Designing an antibody Fv against a bacterial HicB antitoxin

The target, a HicB family antitoxin from a type II toxin-antitoxin system: MKREFMVYIQWDAESKMFIGTVPALPAAHSYAPTIELLRENIKEAIELVLEDHGESYEDMPTFISLESISIAG

The starting Fv: VH: EVQLQQSGAELVRAGSSVKMSCKASGYSFTKSRMNWVKQRPGQGLEWIGYIRPSIDEAKYNEKFKGKTTLTVDKSSSTAYMQLRSLTSEDSAVYFCARILIGTGPRAMDYWGQGTTLTVSS VL: DISMTQGTSSLSARLGDRVTISCRASQDVSGALNWYQQKPDGTVSLLIYYASNLHSGVPSRFSGSGSGTDYSLTISTLEQEDIATYFCQQILDYPWTFGGGTKLEIK

The predicted pose of the binder on its target:
């Protein structure tokens, strides 16, 4: 079974870039002008973080969900 | 301070091979791609390819695949480019240039000073 | 291959002028475009990445703009040190390709 990492993707209108972060691996982040390039960049960032730490995958938190919670304005 | 120090100018005979170097300092060599770029007089820039030192894996522009071999020595933070079967068309300035993996943009943010290759008949 | 065209190979301007250098891609590169400066001594440096983002340490008189196939580099107030050749580069698809360059001179 391949290891999967959830990526949180945001658009930054000022820089005109997609920004990707990896909640389970906070050191892995990147940006790119298209989602396709961002996926490539994030994959490389994840690989680099895992290589640097020699990593204990068994200690990583399990992703469950991302949810929207409304606050009165 | 990031630096890419390239080896000195080369004058070589047609038909031979040459290997030039690019020594990196001031950053983690394995967290980058090392690119190589050719510039002939009166012509623009041509991307030759890159190598990822962390996995010792190269990607080539198809035009250069039979001409070039990219390698690295991680212990000395040095990238190498070998050119084979040299002809006058290989006479050019060759640059190394890094792209940081993951945390930076896909941009060659630091370049070496260039190595001039002159191929004589 | 995506070809990159810089329609002007040489451009002369006066100190203090606003200068715009154009770059056109043969197909949509979606902002995956960088600008480089090559000084007369041959040194190359990054100016702009991803069409409009200023690289660290680059003077604010440089800016980039454009989308799709049409991009430009602007120097708001030309200075003596800006004498150089300027190259665009697309990094959307392999092989990555450069424009032919625009040599900027002071008249």

The site centers on a helical stretch of the target, where acidic Glu36, Glu40, Glu44, Glu47, Glu51 and Asp52 surround Leu37, Asn41 and Leu48. Beside it lie strand residues Met17, Ser30, Tyr31 and Ala32, and loop residues Pro33 and Thr34. Numbering runs sequentially along each chain, following no antibody scheme. Binder residues are labeled heavy-chain or light-chain, and unlabeled residues are the target's. Every structure and effect here is predicted, and none is measured.

Mutant 1. Light-chain Tyr50 to Phe and Asn53 to Leu are evaluated together, and the result is a looser predicted binder than the starting design. In CDR-L2, light-chain Tyr50 lies against Met17, Tyr31, Ala32 and Pro33 and hydrogen-bonds to the Tyr31 backbone, while light-chain Asn53 bonds to the Ser15 backbone. Neither replacement can make such a bond, which may explain why the mutant cannot be placed reliably.

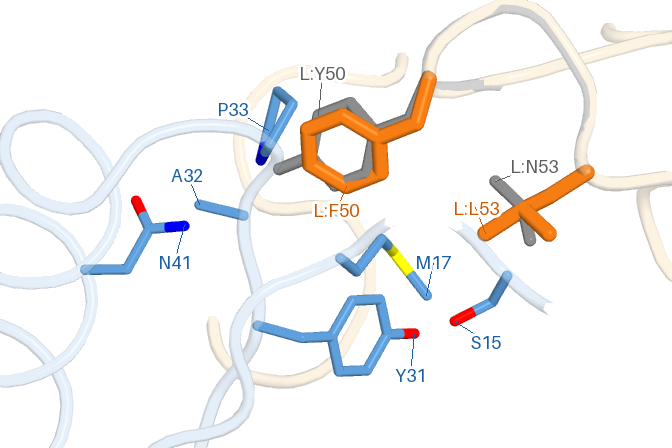
Light-chain Tyr50 to Phe and Asn53 to Leu, overlaid on the earlier pose near Ser15, Met17 and Tyr31, with old side chains gray, new ones orange and target residues blue. In every panel, a dashed line is a polar contact in that particular model; only those that persist from model to model count as bonds in the text.

Mutant 2. For heavy-chain Arg106 to Met with light-chain Leu92 to Gln, the model gives improved binding over the starting design. The CDR-H3 arginine forms a salt bridge with Glu40 and a hydrogen bond with Asn41; methionine instead rests against Leu37 and Glu40. In CDR-L3, glutamine trades leucine's Leu37 contact for a hydrogen bond to Thr34. Heavy-chain Arg33 takes over Glu40 and light-chain Tyr50 gains Leu37 and Asn41, though the Ser15 bond goes. Neighbors thus seem to cover the arginine's polar duties. Both mutations carry forward.

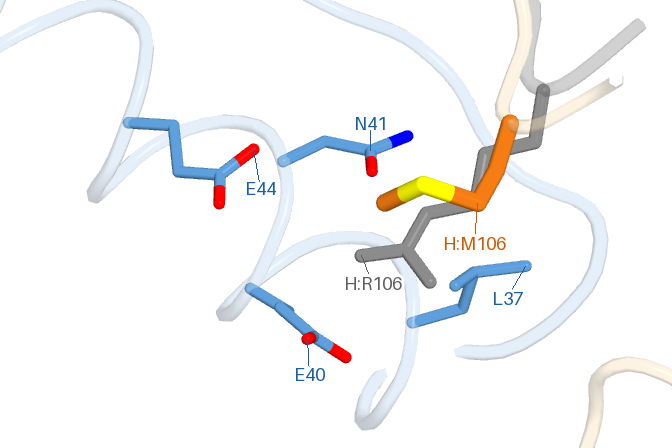
Heavy-chain Arg106 to Met, with Leu37, Glu40, Asn41 and Glu44.

Mutant 3. Heavy-chain Lys31 to Pro with Gly104 to Arg behaves in prediction as a severely compromised binder relative to the best design so far, now mutant 2. The CDR-H1 lysine lies along Leu48 and pairs with Asp52, whereas the CDR-H3 glycine only grazes Tyr31. No dependable pose emerges. Proline removes the charge, and arginine may crowd the loop; either could be responsible.

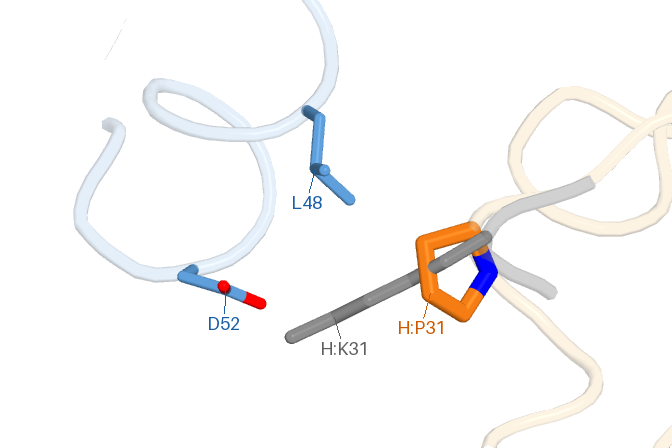
Heavy-chain Lys31 to Pro, with Leu48 and Asp52.

Mutant 4. Light-chain Tyr50 to Lys alone is predicted to hurt binding badly. The tyrosine spans Met17, Tyr31, Ala32, Pro33 and Leu37 and hydrogen-bonds to Asn41, while the lysine mutant finds no convincing placement. This patch is largely nonpolar, so a flexible, charged chain is probably a poor substitute for a ring, even on an acidic target.

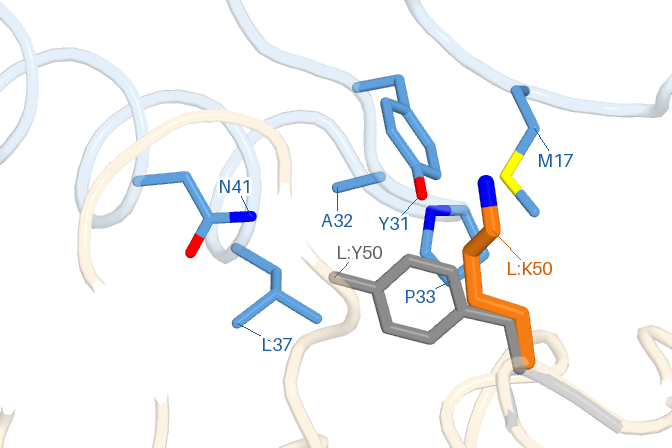
Light-chain Tyr50 to Lys, overlaid on the earlier pose among Met17, Tyr31, Pro33, Leu37 and Asn41.

Mutant 5. The changes under evaluation are heavy-chain Ile101 to Val and light-chain Gln92 to Leu and Asp93 to Gly, giving a looser computed binder than the best design so far. The CDR-H3 isoleucine touches Glu44 and Leu48, but the shorter valine here keeps only Glu44. Leucine gives up the Thr34 hydrogen bond, and light-chain Ile91 loses Leu37. Light-chain position 93 makes no lasting contact either way, so the other changes are likelier causes.

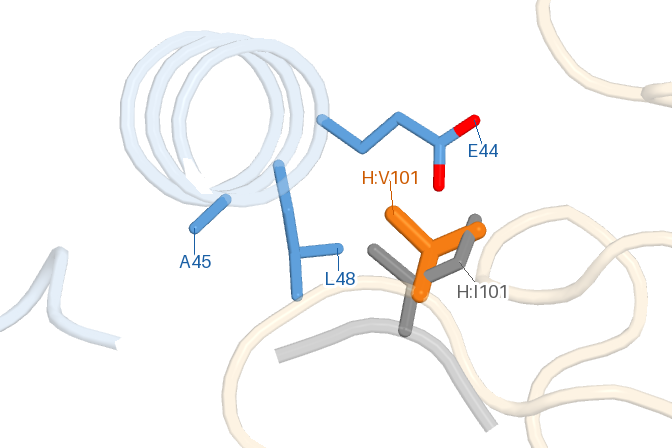
Heavy-chain Ile101 to Val, with Glu44, Ala45 and Leu48.

Mutant 6. For heavy-chain Thr30 to Ile with Arg52 to Pro, the model reports greatly impaired binding. The threonine merely brushes Leu48, but the CDR-H2 arginine forms salt bridges with Glu44 and Glu47. The mutant's pose is uncertain. Proline erases that charge pairing and may distort the loop, making it the stronger suspect.

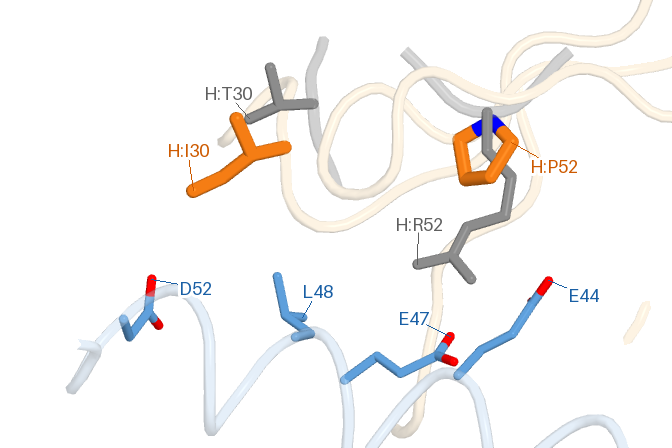
Heavy-chain Arg52 to Pro and Thr30 to Ile, with Glu44, Glu47, Leu48 and Asp52.

Mutant 7. Light-chain Tyr49 to Pro with Tyr94 to Leu behaves as a compromised binder in the model. The framework tyrosine at 49 has little contact to lose, but the CDR-L3 tyrosine lies against Glu40 and hydrogen-bonds to it. Neither replacement holds the target. Heavy-chain Met106 also loses Leu37 and Glu40, and light-chain Tyr50 loses Leu37, suggesting that the disturbance spreads.

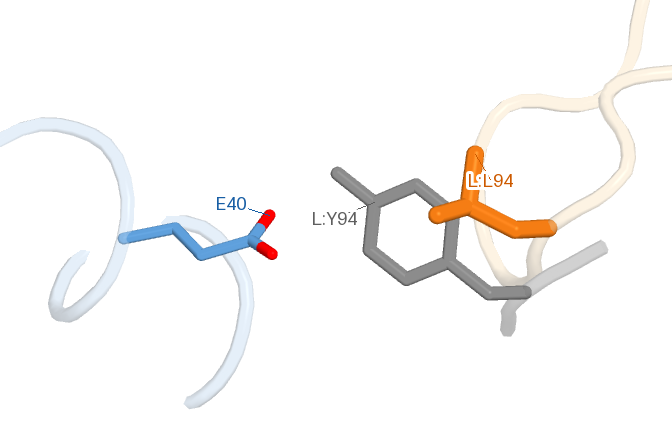
Light-chain Tyr94 to Leu, with Glu40.

Mutant 8. Light-chain Ser30 to Gly is predicted to help binding. Serine and glycine both just skim Pro33 and Thr34 from CDR-L1, so the contacts do not explain the gain. The mutation is kept, making this the best design so far.

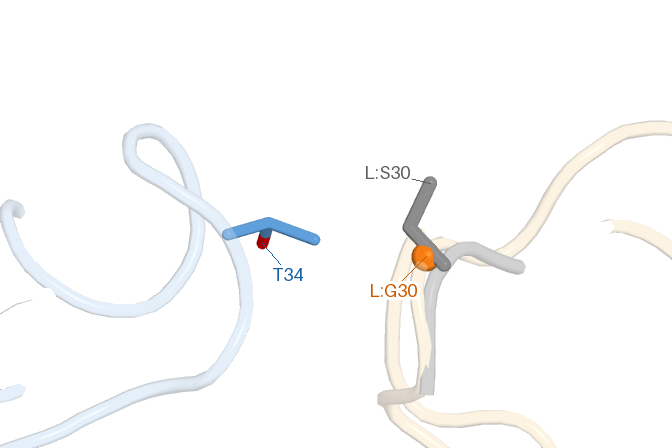
Light-chain Ser30 to Gly, with Thr34.

Mutant 9. Heavy-chain Met106 to Tyr is evaluated with light-chain Tyr50 to Gly and Ile91 to Pro, and the expected result is a looser binder. The new tyrosine keeps Leu37, reaches Asn41 and hydrogen-bonds to Glu40. However, glycine abandons most of the surface that light-chain Tyr50 covers, and proline weakens the isoleucine's hold on Leu37. Fresh contacts elsewhere with Met17, Tyr31 and Pro33 apparently fail to compensate.

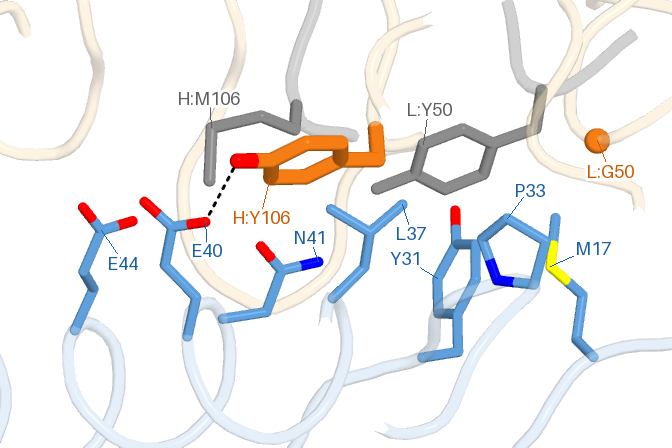
Light-chain Tyr50 to Gly and heavy-chain Met106 to Tyr, with Met17, Tyr31, Pro33, Leu37, Glu40 and Asn41.

Mutant 10. For heavy-chain Arg33 to Ala and Tyr50 to Asp, plus light-chain Tyr50 to Trp, the model gives sharply impaired binding. No trustworthy pose results, and each change is suspect. Alanine removes the CDR-H1 salt bridges to Glu40 and Glu44, aspartate puts negative charge near Glu40, and tryptophan may be too bulky for the patch beside Pro33.

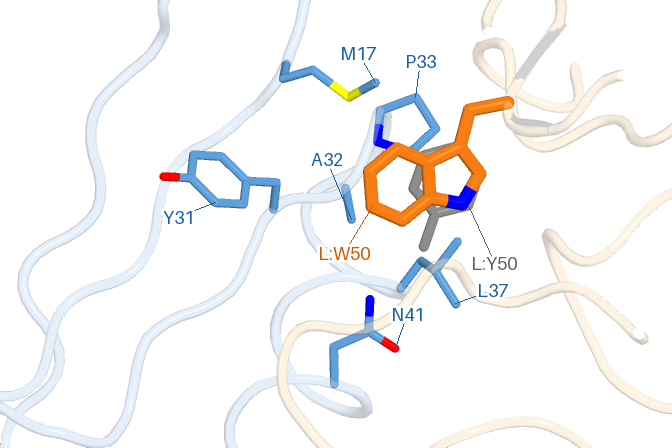
Light-chain Tyr50 to Trp, overlaid on the earlier pose among Met17, Tyr31, Pro33, Leu37 and Asn41.

Mutant 11. Heavy-chain Met106 to Asp with light-chain Ala32 to Val behaves as a heavily compromised binder in prediction. Valine meets Pro33, Thr34 and Leu37 more fully than alanine does. Aspartate keeps Leu37 and bonds to Asn41 but leaves Glu40. Meanwhile, salt bridges from heavy-chain Lys31 to Asp52, Arg33 to Glu40 and Arg52 to Glu44 disappear. Repulsion from the acidic helix is a plausible cause, though valine could also shift the fit.

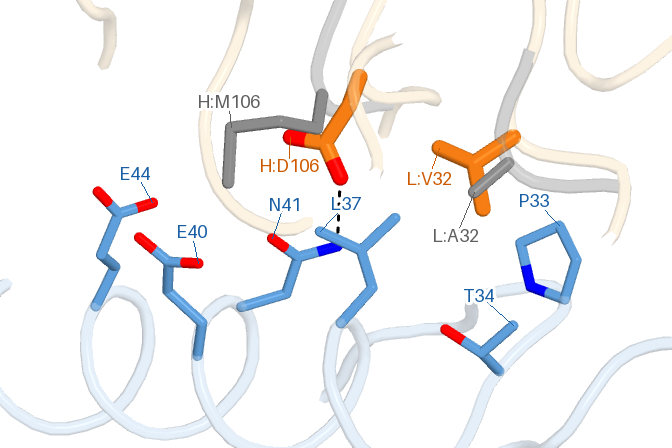
Heavy-chain Met106 to Asp and light-chain Ala32 to Val, with Pro33, Thr34, Leu37, Glu40 and Asn41.

Mutant 12. Heavy-chain Ile101 to Val with Gly102 to Glu seems, in the model, to hurt binding. This time valine retains both Glu44 and Leu48. The glycine sits close to His29, Ser30, Ala45 and Leu48, whereas glutamate engages nothing consistently. Heavy-chain Thr103 loses His29 and heavy-chain Met106 loses Glu40, suggesting that CDR-H3 shifts to accommodate the larger, acidic residue.

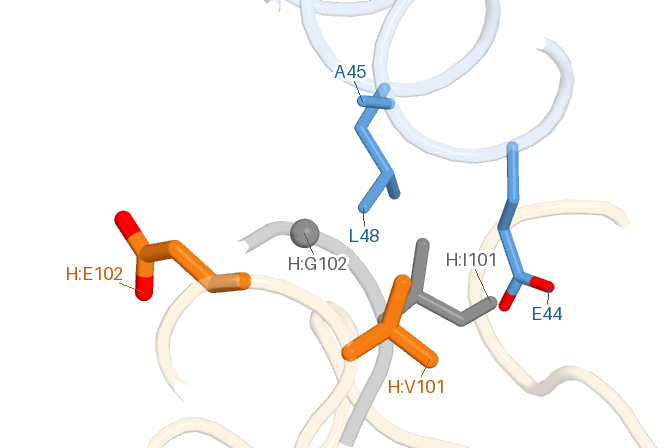
Heavy-chain Ile101 to Val and Gly102 to Glu, with Glu44, Ala45 and Leu48.

Mutant 13. Evaluating heavy-chain Lys31 to Thr, Arg33 to Lys and Ile101 to Pro yields a far looser predicted binder than the best design so far. The new lysine preserves the salt bridges to Glu40 and Glu44. Threonine keeps Leu48 but loses Asp52, proline loses Leu48, and heavy-chain Arg52 drops its bridge to Glu44. These losses along the helix probably add up.

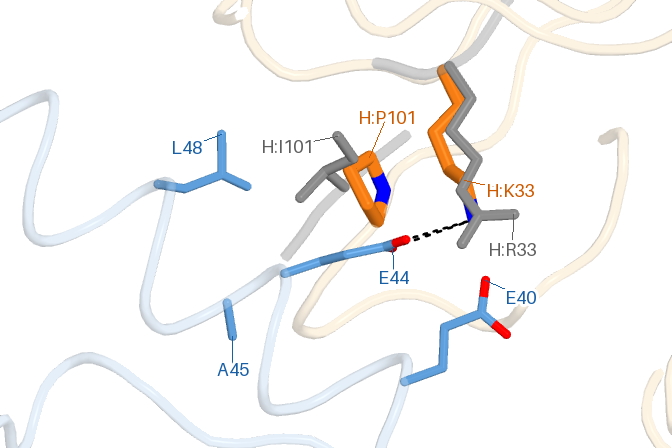
Heavy-chain Arg33 to Lys and Ile101 to Pro, with Glu40, Glu44 and Leu48.

Mutant 14. For heavy-chain Lys31 to Arg, Ile55 to Leu and Pro105 to Lys, the model reports improved binding. Arginine preserves the Leu48 contact and Asp52 salt bridge, while leucine and lysine newly graze Glu47 and Tyr31, respectively. The heavy-chain Gly104 backbone gains a hydrogen bond to Asn41, although contacts with His29 and Ala32 lapse. That bond or the added positive charge may help, but no mutation can be credited alone. All three join the best design so far.

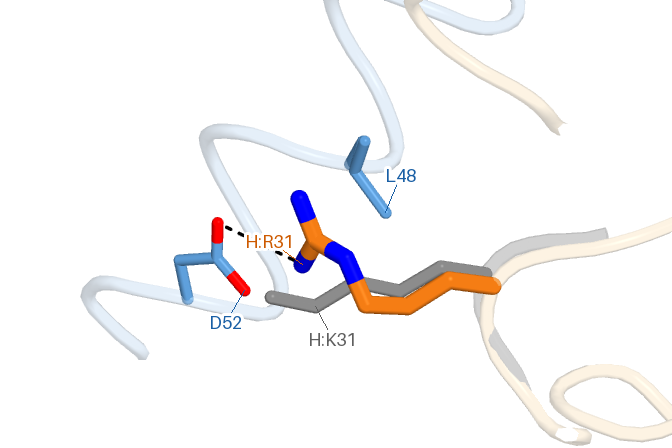
Heavy-chain Lys31 to Arg, with Leu48 and Asp52.

Mutant 15. Light-chain Tyr50 to His behaves as a greatly compromised binder in the computation. The smaller ring retains Pro33 and Leu37 but loses Met17, Tyr31 and the Asn41 hydrogen bond, and heavy-chain Arg52 loses its Glu44 bridge. Taken with the earlier substitutions, this suggests that tyrosine's particular shape and hydroxyl matter, beyond simply being aromatic.

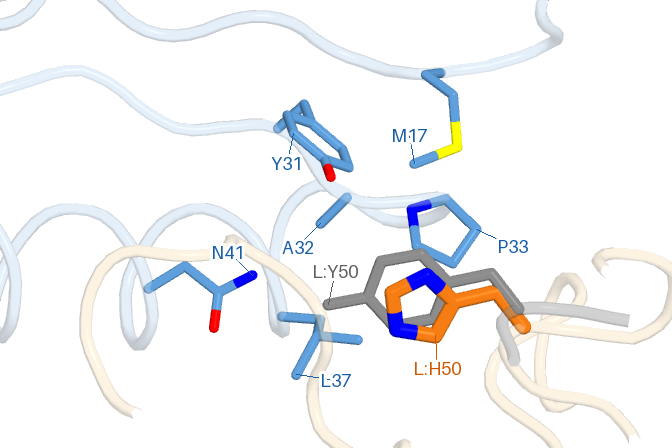
Light-chain Tyr50 to His, with Met17, Tyr31, Pro33, Leu37 and Asn41.

Mutant 16. Heavy-chain Met106 to Ile with light-chain Ser52 to Asn is expected to hurt binding. Isoleucine keeps Leu37 but exchanges Glu40 for Asn41, while light-chain position 52 stays out of steady contact. Flexible, unbranched methionine may fit this spot better, though the mutations are not tested separately.

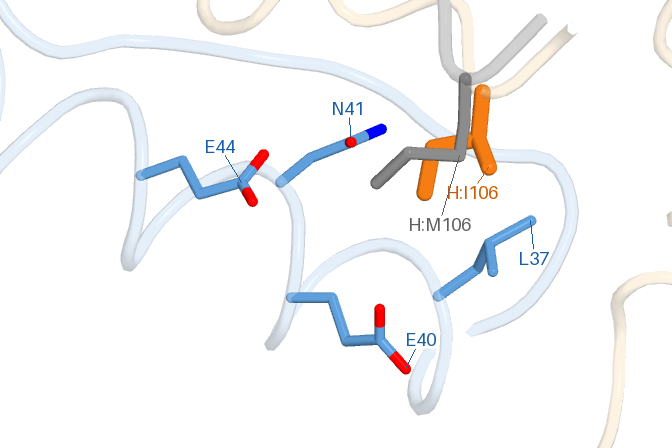
Heavy-chain Met106 to Ile, with Leu37, Glu40, Asn41 and Glu44.

The best design overall is mutant 14, carrying heavy-chain Arg31, Leu55, Lys105 and Met106 with light-chain Gly30 and Gln92. It is predicted to bind far better than the start, with moderate confidence in the modeled interface.

Its sequence: VH: EVQLQQSGAELVRAGSSVKMSCKASGYSFTRSRMNWVKQRPGQGLEWIGYIRPSLDEAKYNEKFKGKTTLTVDKSSSTAYMQLRSLTSEDSAVYFCARILIGTGKMAMDYWGQGTTLTVSS VL: DISMTQGTSSLSARLGDRVTISCRASQDVGGALNWYQQKPDGTVSLLIYYASNLHSGVPSRFSGSGSGTDYSLTISTLEQEDIATYFCQQIQDYPWTFGGGTKLEIK

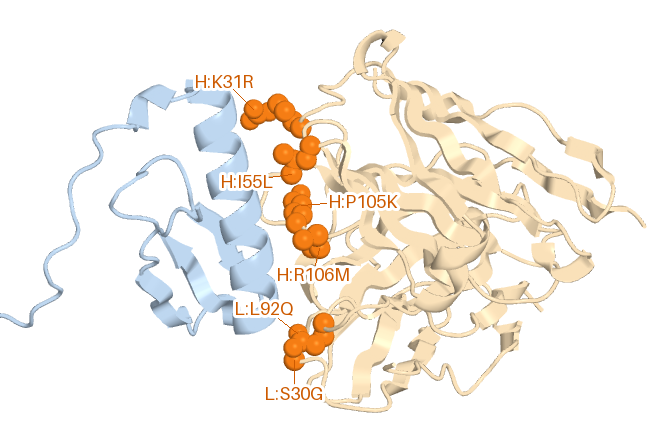
The final complex, with the target pale blue, the binder pale orange and side chains that differ from the start as orange spheres.

Along the acidic helix, the predictions favor long, positive side chains: heavy-chain Arg31 for Asp52, Arg33 for Glu40 and Glu44, and Arg52 for Glu44 and Glu47. They favor nonpolar partners for the target's leucines, with heavy-chain Ile101 at Leu48, and heavy-chain Met106 and light-chain Ile91 at Leu37. Hydrogen bonds come from light-chain Gln92 to Thr34 and Glu36, light-chain Tyr94 to Glu40, and the heavy-chain Gly104 backbone to Asn41. The clearest single-position preferences are light-chain Gly30 over serine, and light-chain Tyr50, which covers the patch from Met17 to Leu37 and bonds to Asn41.

The predictions disfavor replacing that tyrosine. On weaker evidence from combined mutations, they also disfavor acidic residues facing the helix, prolines at contact positions, and large side chains in place of the CDR-H3 glycines.